The target is a tyrosine specific protein phosphatases domain-containing protein from Methylovulum psychrotolerans.

Target sequence: MQAYPLLISGLPNSDTLQVWQKNGIRCLLNVSGIDIFELYPDYNLAAFTVAQFTFADIFTLAPPVEATALADSDLGSLYVQLTDSHQRQALLAAVQCLQAQLQNRIPTSVFCHRGQGRSPLVAAAAYQHFYQETGQQAIARILAQHRPAVFTRLSLSALHWCASQLPT

Starting nanobody, numbered sequentially along the chain: QVQLVESGGGLVQAGGSLRLSCAASGSTSRLIAMGWYRQAPGKQREVVATSLTPRFLYYADSVKGRFTISRDNDKNTVDLQMNNLKPEDTADYYCRAGFLDPSYKLDTYWGQGTQVTVSS

A model of the two together, with the target as the first chain:
Amino acid sequence: MQAYPLLISGLPNSDTLQVWQKNGIRCLLNVSGIDIFELYPDYNLAAFTVAQFTFADIFTLAPPVEATALADSDLGSLYVQLTDSHQRQALLAAVQCLQAQLQNRIPTSVFCHRGQGRSPLVAAAAYQHFYQETGQQAIARILAQHRPAVFTRLSLSALHWCASQLPT
Amino acid sequence: QVQLVESGGGLVQAGGSLRLSCAASGSTSRLIAMGWYRQAPGKQREVVATSLTPRFLYYADSVKGRFTISRDNDKNTVDLQMNNLKPEDTADYYCRAGFLDPSYKLDTYWGQGTQVTVSS
Repeated sequence: MQAYPLLISGLPNSDTLQVWQKNGIRCLLNVSGIDIFELYPDYNLAAFTVAQFTFADIFTLAPPVEATALADSDLGSLYVQLTDSHQRQALLAAVQCLQAQLQNRIPTSVFCHRGQGRSPLVAAAAYQHFYQETGQQAIARILAQHRPAVFTRLSLSALHWCASQLPT
Repeated sequence: QVQLVESGGGLVQAGGSLRLSCAASGSTSRLIAMGWYRQAPGKQREVVATSLTPRFLYYADSVKGRFTISRDNDKNTVDLQMNNLKPEDTADYYCRAGFLDPSYKLDTYWGQGTQVTVSS
């Protein structure tokens, strides 16, 4: 029985991958921008379903903020102004991929380089839909589960934008 | 090579003003953000102000209403107008810039710093 539907992490090393495999993780959702097939040439990644999506880690260019900043009226265009459509499509695809894993109860690890910006953002966006909760509630859930997570005005803007693009 | 050069620091009396300037030079990737950080002796470096786009400016609570960040994309410069300076503003001030390459790798750079001293 899994303890939770999702792990949020930084880049695994080979020992971490072995632990994940033994604990029943079936899907690796890589949002680090580093191709893990090149990073771990000697590990048999065929044990996992691997999905990889690349978008910039701009989120730490702004200072950390409280989740209550999601109510600010000036968030809506910030992420869009700083990114091109290819990046935004990659972010949405990562969120949709994770939503599908959660919906199908597939044990998944979502990870970026340090586990602070990109992977917590993708998880928060997916949790909004999966748990039918607000962005503030999703962020609170992430921070309780994964303390290294950092949310900034840029990550909140991206979260707001994701919510506007996804059905339901 | 990317270089960030700060200028405009110095000694000023409390209540006075200074204007810091930072110029980014070198190649290459798209400059997407510039900002100012400061570090007082024995303390951690903290954000002062950031320009993410011309319309999205961020200020630390301690400097709001007193400091103004402005950016000139044609010159790749960012300025910090510091008014009503207090002894607590004494620190080394560092420029930071973020560049984004076409593969979506973000590279950030720091200047070497400029000292601001506010005497009482």

All structures and binding changes here come from a computational model assessing predicted interfaces, not from measurement.

The first candidate changes the nanobody's Ile32 to Thr in CDR1 and Arg55 to Phe in CDR2, and is predicted to bind far worse than the starting design. Ile32 rests against target Ile58 and Leu61, while Arg55 only grazes target Gln81. The candidate cannot be placed reliably, so its new contacts are unknown. A smaller, polar threonine may suit that hydrophobic patch poorly.

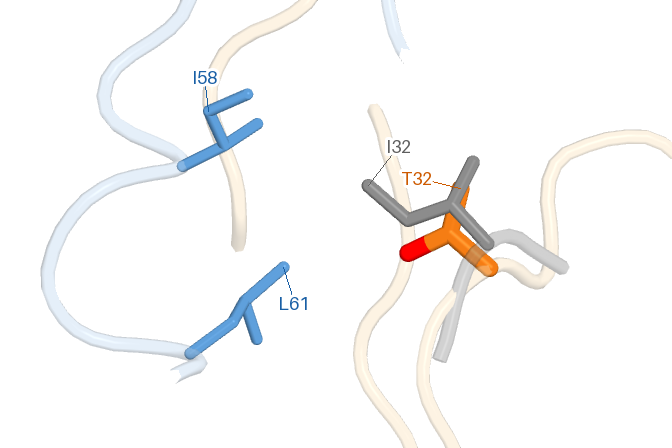
Ile32 to Thr near target Ile58 and Leu61, overlaid on the earlier pose, with the old side chain gray, the new one orange and target residues blue. Dashes in these pictures mark polar contacts in a single prediction; the text counts only contacts that most of the models share.

Substituting Tyr58 to Arg in CDR2 and Ser103 to Ala in CDR3 is predicted to destabilize the complex greatly. Tyr58 has no consistent target contact, and Ser103 merely brushes target Thr54. With no dependable pose for the candidate, these sparse contacts do not explain the result.

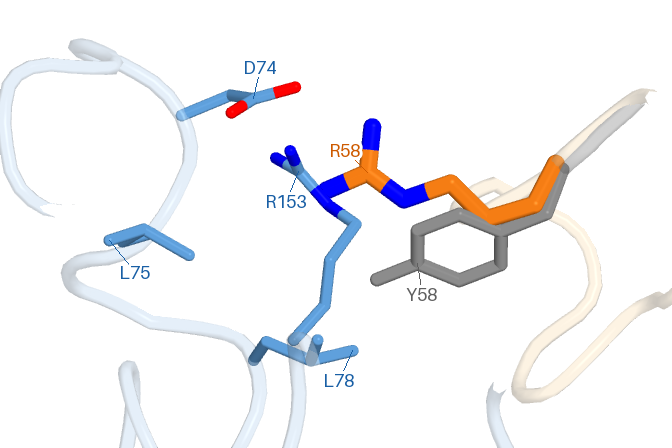
Tyr58 to Arg, overlaid on the earlier pose, with target Asp74, Leu75, Leu78 and Arg153.

With Leu52 to Phe and Thr53 to Ser, both in CDR2, the nanobody is predicted to bind more weakly. Phe52 keeps the leucine's contacts with target Leu61, Leu78 and Leu154 and adds Ala62 and Leu82. Ser53 hydrogen-bonds to target Gln81 but gives up the threonine's contact with Leu82, and the nanobody's Ala33 loses touch with target Leu61. These losses may outweigh the gains.

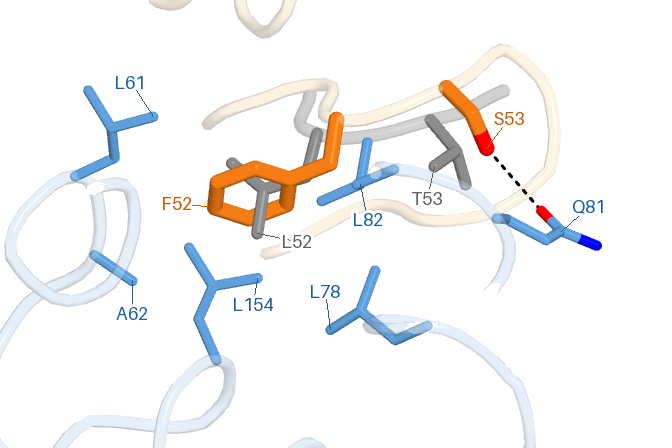
Leu52 to Phe and Thr53 to Ser with target Leu61, Ala62, Leu78, Gln81, Leu82 and Leu154.

The next candidate, Arg55 to Ile with Tyr104 to Ile in CDR3, is predicted to bind much worse, and its placement is uncertain. Tyr104 lies against target Thr54, Ala56, Asp84 and Gln87 and hydrogen-bonds to Asp84. Isoleucine has neither the broad ring nor the hydroxyl, which makes this a plausible cause, although the peripheral Arg55 changes too.

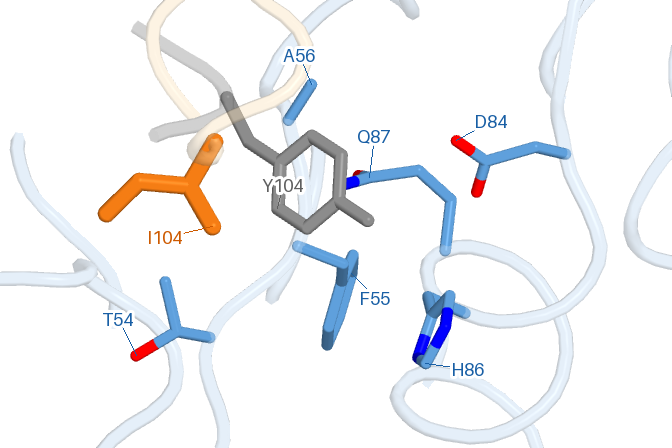
Tyr104 to Ile with target Thr54, Phe55, Ala56, Asp84, His86 and Gln87.

Arg30 to Gln in CDR1 and Leu106 to Phe in CDR3 give a candidate predicted to bind far more weakly. Arg30 lightly touches target Gln81 and Leu82, and Leu106 sits against target Leu61. No convincing pose emerges. A rigid ring may fit beside Leu61 less well than a branched leucine.

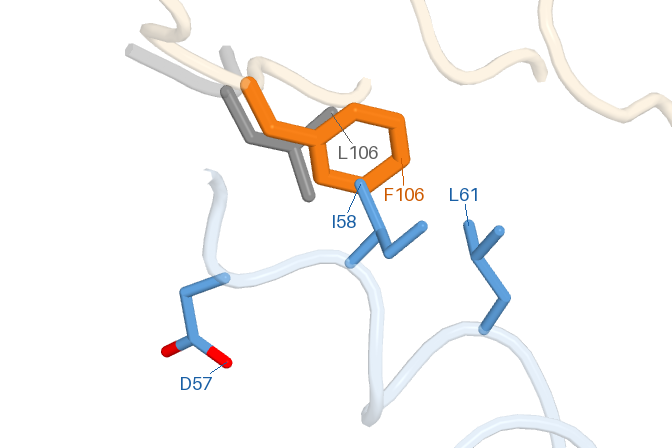
Leu106 to Phe with target Asp57, Ile58 and Leu61.

Changing Ala33 to Leu in CDR1 and Leu52 to Ser is predicted to destabilize the complex severely, leaving its geometry unresolved. Both original residues contact target Leu61, and Leu52 also reaches Leu78 and Leu154. Serine would remove nonpolar surface from this leucine cluster, while leucine could crowd the space that alanine occupies.

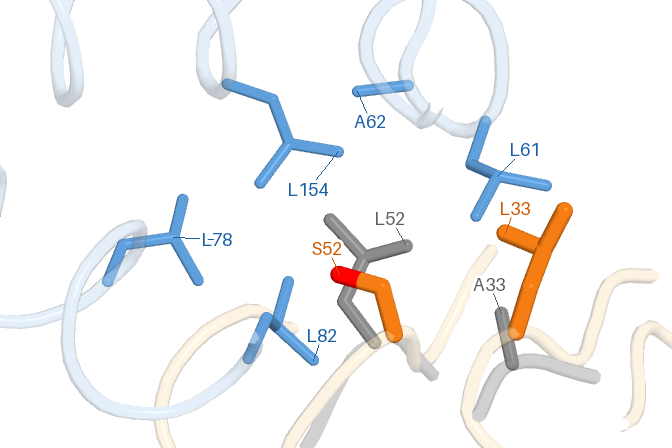
Leu52 to Ser and Ala33 to Leu, overlaid on the earlier pose, with target Leu61, Ala62, Leu78, Leu82 and Leu154.

With Leu100 to Val and Thr108 to Ile, both in CDR3, the nanobody is predicted to bind better. Val100 retains the contact with target Ala56, and Ile108 settles against target Leu61, which threonine only skimmed. Elsewhere, Arg30 gains a hydrogen bond to the backbone of target Gln81, Ile32 reaches target Leu82, and Leu106 meets target Asp57. The pair may let the loops seat more closely, though neither substitution can be credited alone. Both are carried forward in the new running best.

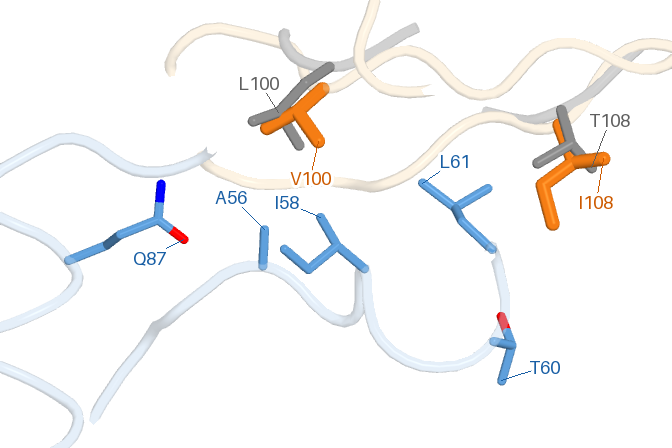
Leu100 to Val and Thr108 to Ile with target Ala56, Ile58, Thr60, Leu61 and Gln87.

The following candidate adds Leu52 to Phe and Ile108 to Val, and is predicted to bind more tightly than the running best. Leu52 now contacts target Ala62, Leu78 and Leu154, and Phe52 trades Leu78 for Leu61. Val108 is left only grazing target Leu61, so the ring may take over covering that residue. Phe52 earlier fared worse alongside Ser53, suggesting that its surroundings matter. This candidate becomes the running best, with Phe52, Val100 and Val108.

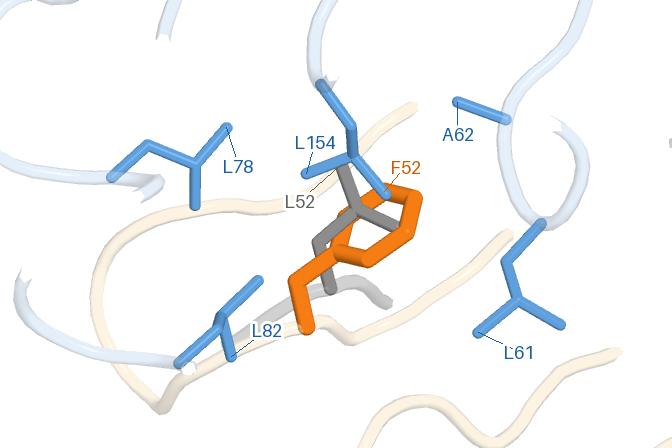
Leu52 to Phe with target Leu61, Ala62, Leu78, Leu82 and Leu154.

Phe52 to Met together with Tyr58 to Ala is predicted to bind far worse, with no trustworthy pose. In the running best, Phe52 covers target Leu61, Ala62 and Leu154, and Tyr58 now leans on target Pro63. Removing both rings probably thins the hydrophobic contact along this stretch.

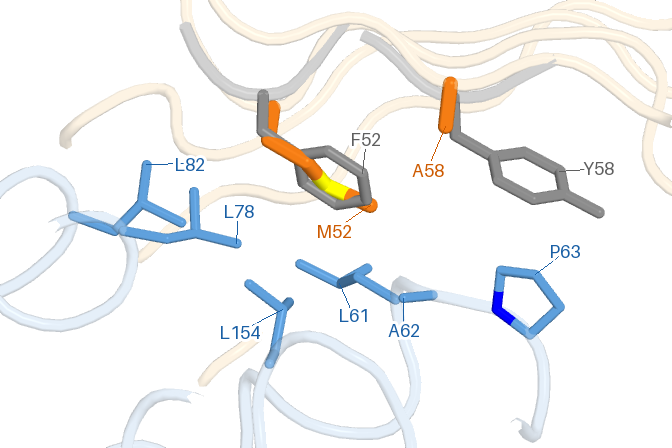
Phe52 to Met and Tyr58 to Ala, overlaid on the earlier pose, with target Leu61, Ala62, Pro63, Leu78, Leu82 and Leu154.

A candidate carrying Arg30 to Asn and Ala33 to Ser is predicted to bind much more weakly and cannot be positioned with confidence. Arg30 hydrogen-bonds to the backbone of target Gln81 and lies along Leu82, a reach that asparagine may lack. Ser33 would bring a hydroxyl near target Leu61, which alanine touches only lightly.

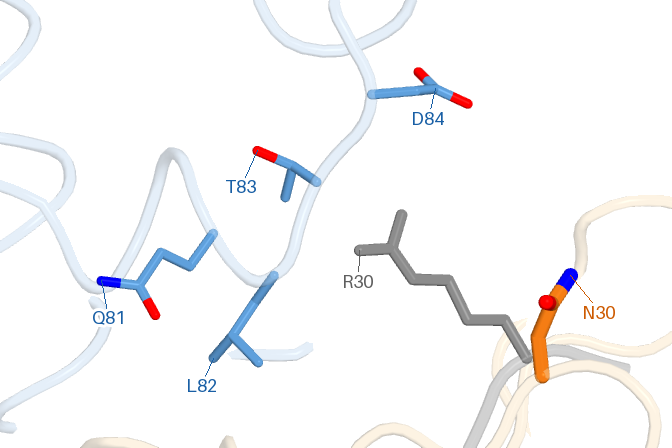
Arg30 to Asn, overlaid on the earlier pose, with target Gln81, Leu82, Thr83 and Asp84.

Substituting Phe56 to Tyr in CDR2 and returning Val100 to Leu is predicted to destabilize the complex sharply, and the binding mode is unclear. Phe56 nestles against target Asp74, Leu78 and Gln81, where an added hydroxyl may not fit. Leu100 previously contacted target Ala56 just as valine does, so the contacts say little about its share.

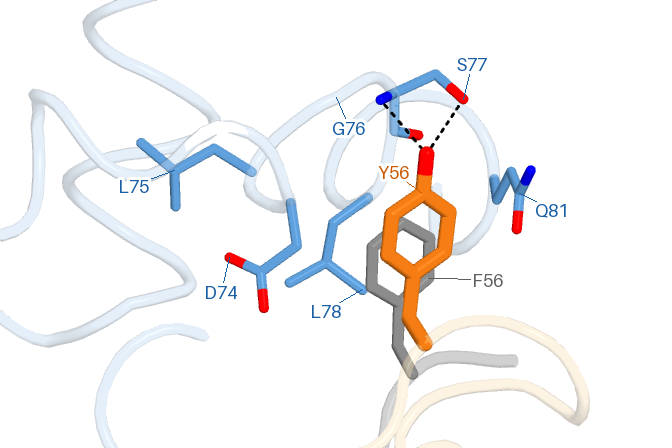
Phe56 to Tyr with target Asp74, Leu75, Gly76, Ser77, Leu78 and Gln81.

Phe56 to Tyr, paired this time with Arg96 to Lys in CDR3, is predicted to bind far worse, again without a reliable pose. Arg96 rests on target Leu61 and hydrogen-bonds to its backbone. Lysine keeps the charge but lacks the flat guanidinium group and may miss that bond. The repeated loss casts suspicion on Tyr56 without isolating it.

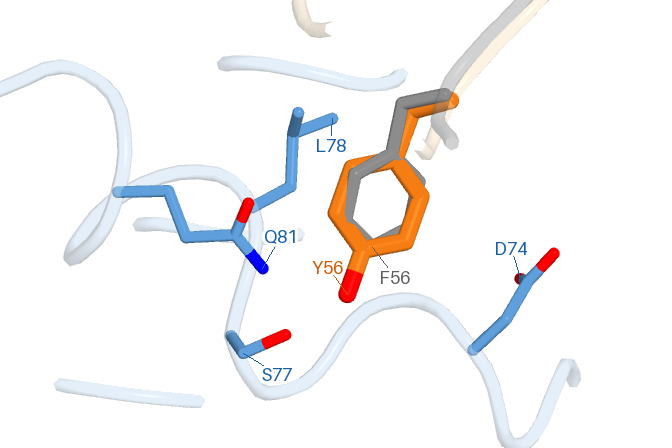
Phe56 to Tyr, overlaid on the earlier pose, with target Asp74, Ser77, Leu78 and Gln81.

With Arg30 to His and Tyr104 to Val, the nanobody is predicted to bind far more weakly, and its orientation is uncertain. Tyr104 now touches target Phe55 and His86 as well as its original partners. Valine could neither span that surface nor hydrogen-bond to target Asp84, and histidine may fall short of the target's Gln81 backbone.

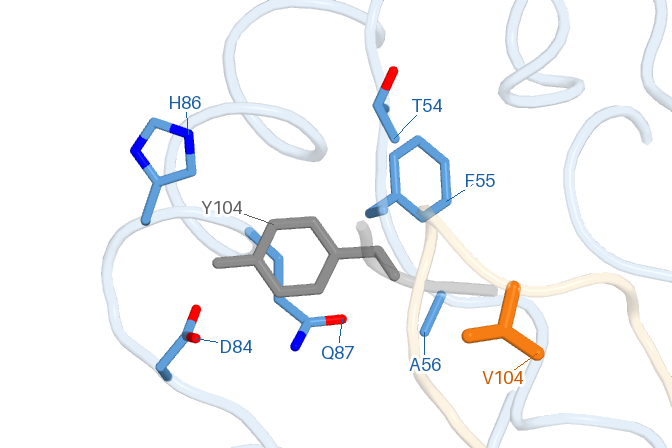
Tyr104 to Val, overlaid on the earlier pose, with target Thr54, Phe55, Ala56, Asp84, His86 and Gln87.

Phe56 to Gly and Leu106 to Met are together predicted to destabilize the complex greatly, yielding no settled pose. Glycine removes the whole side chain facing target Asp74, Leu78 and Gln81 and may loosen CDR2. Methionine remains nonpolar but, like the phenylalanine tried earlier, may not reproduce leucine's fit against target Leu61.

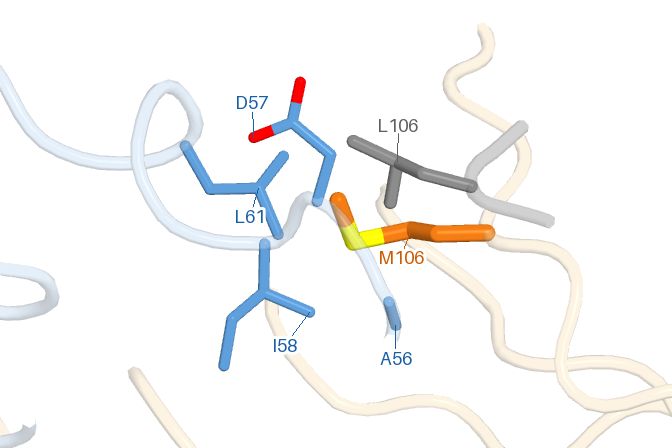
Leu106 to Met, overlaid on the earlier pose, with target Ala56, Asp57, Ile58 and Leu61.

The candidate with Arg30 to Thr and Tyr104 to Phe is predicted to bind much worse, and its new contacts cannot be assigned. Phenylalanine keeps the ring but drops the hydroxyl suited to bonding with target Asp84, while threonine is probably too short to reach the target's Gln81 backbone. Either loss could account for the outcome.

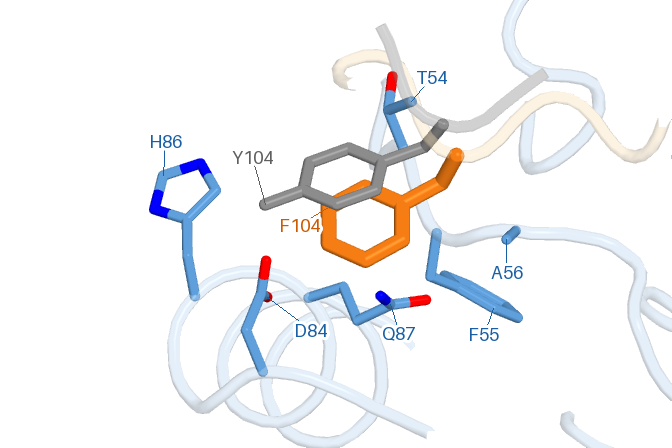
Tyr104 to Phe, overlaid on the earlier pose, with target Thr54, Phe55, Ala56, Asp84, His86 and Gln87.

The overall best design differs from the start by Leu52 to Phe, Leu100 to Val and Thr108 to Val. It is predicted to bind far better than the starting nanobody, with moderate confidence in the modelled interface.

Final sequence: QVQLVESGGGLVQAGGSLRLSCAASGSTSRLIAMGWYRQAPGKQREVVATSFTPRFLYYADSVKGRFTISRDNDKNTVDLQMNNLKPEDTADYYCRAGFVDPSYKLDVYWGQGTQVTVSS

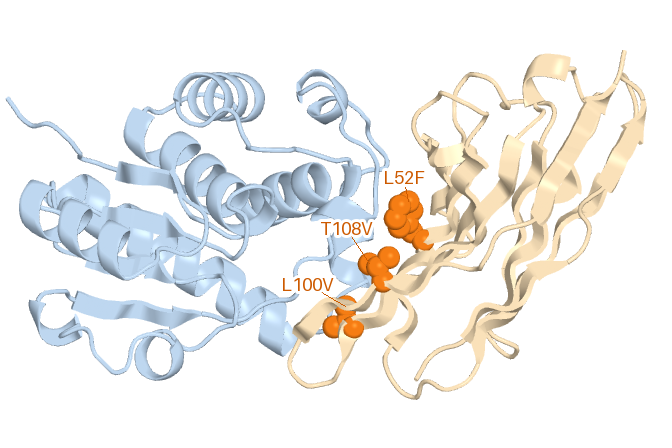
The final complex, with the target pale blue, the nanobody pale orange and side chains that differ from the start as orange spheres.

Against this target, the predictions favor nonpolar coverage of Leu61 and its neighbors, supplied by the nanobody's Ile32, Phe52 and Leu106, with framework Val47 and CDR2 Tyr58 against target Pro63. They also favor an unsubstituted ring at nanobody position 56 beside target Leu78, and compact valines at positions 100 and 108. The polar anchors are Tyr104, bonded to target Asp84, and the long side chains of Arg30 and Arg96, bonded to the target backbone at Gln81 and Leu61.

The predictions argue against shortening those anchors, removing the Tyr104 hydroxyl, replacing Phe56 or Leu106, or putting small polar residues on the leucine-rich patch. Because every substitution was made as part of a pair, these preferences for individual positions remain inferences.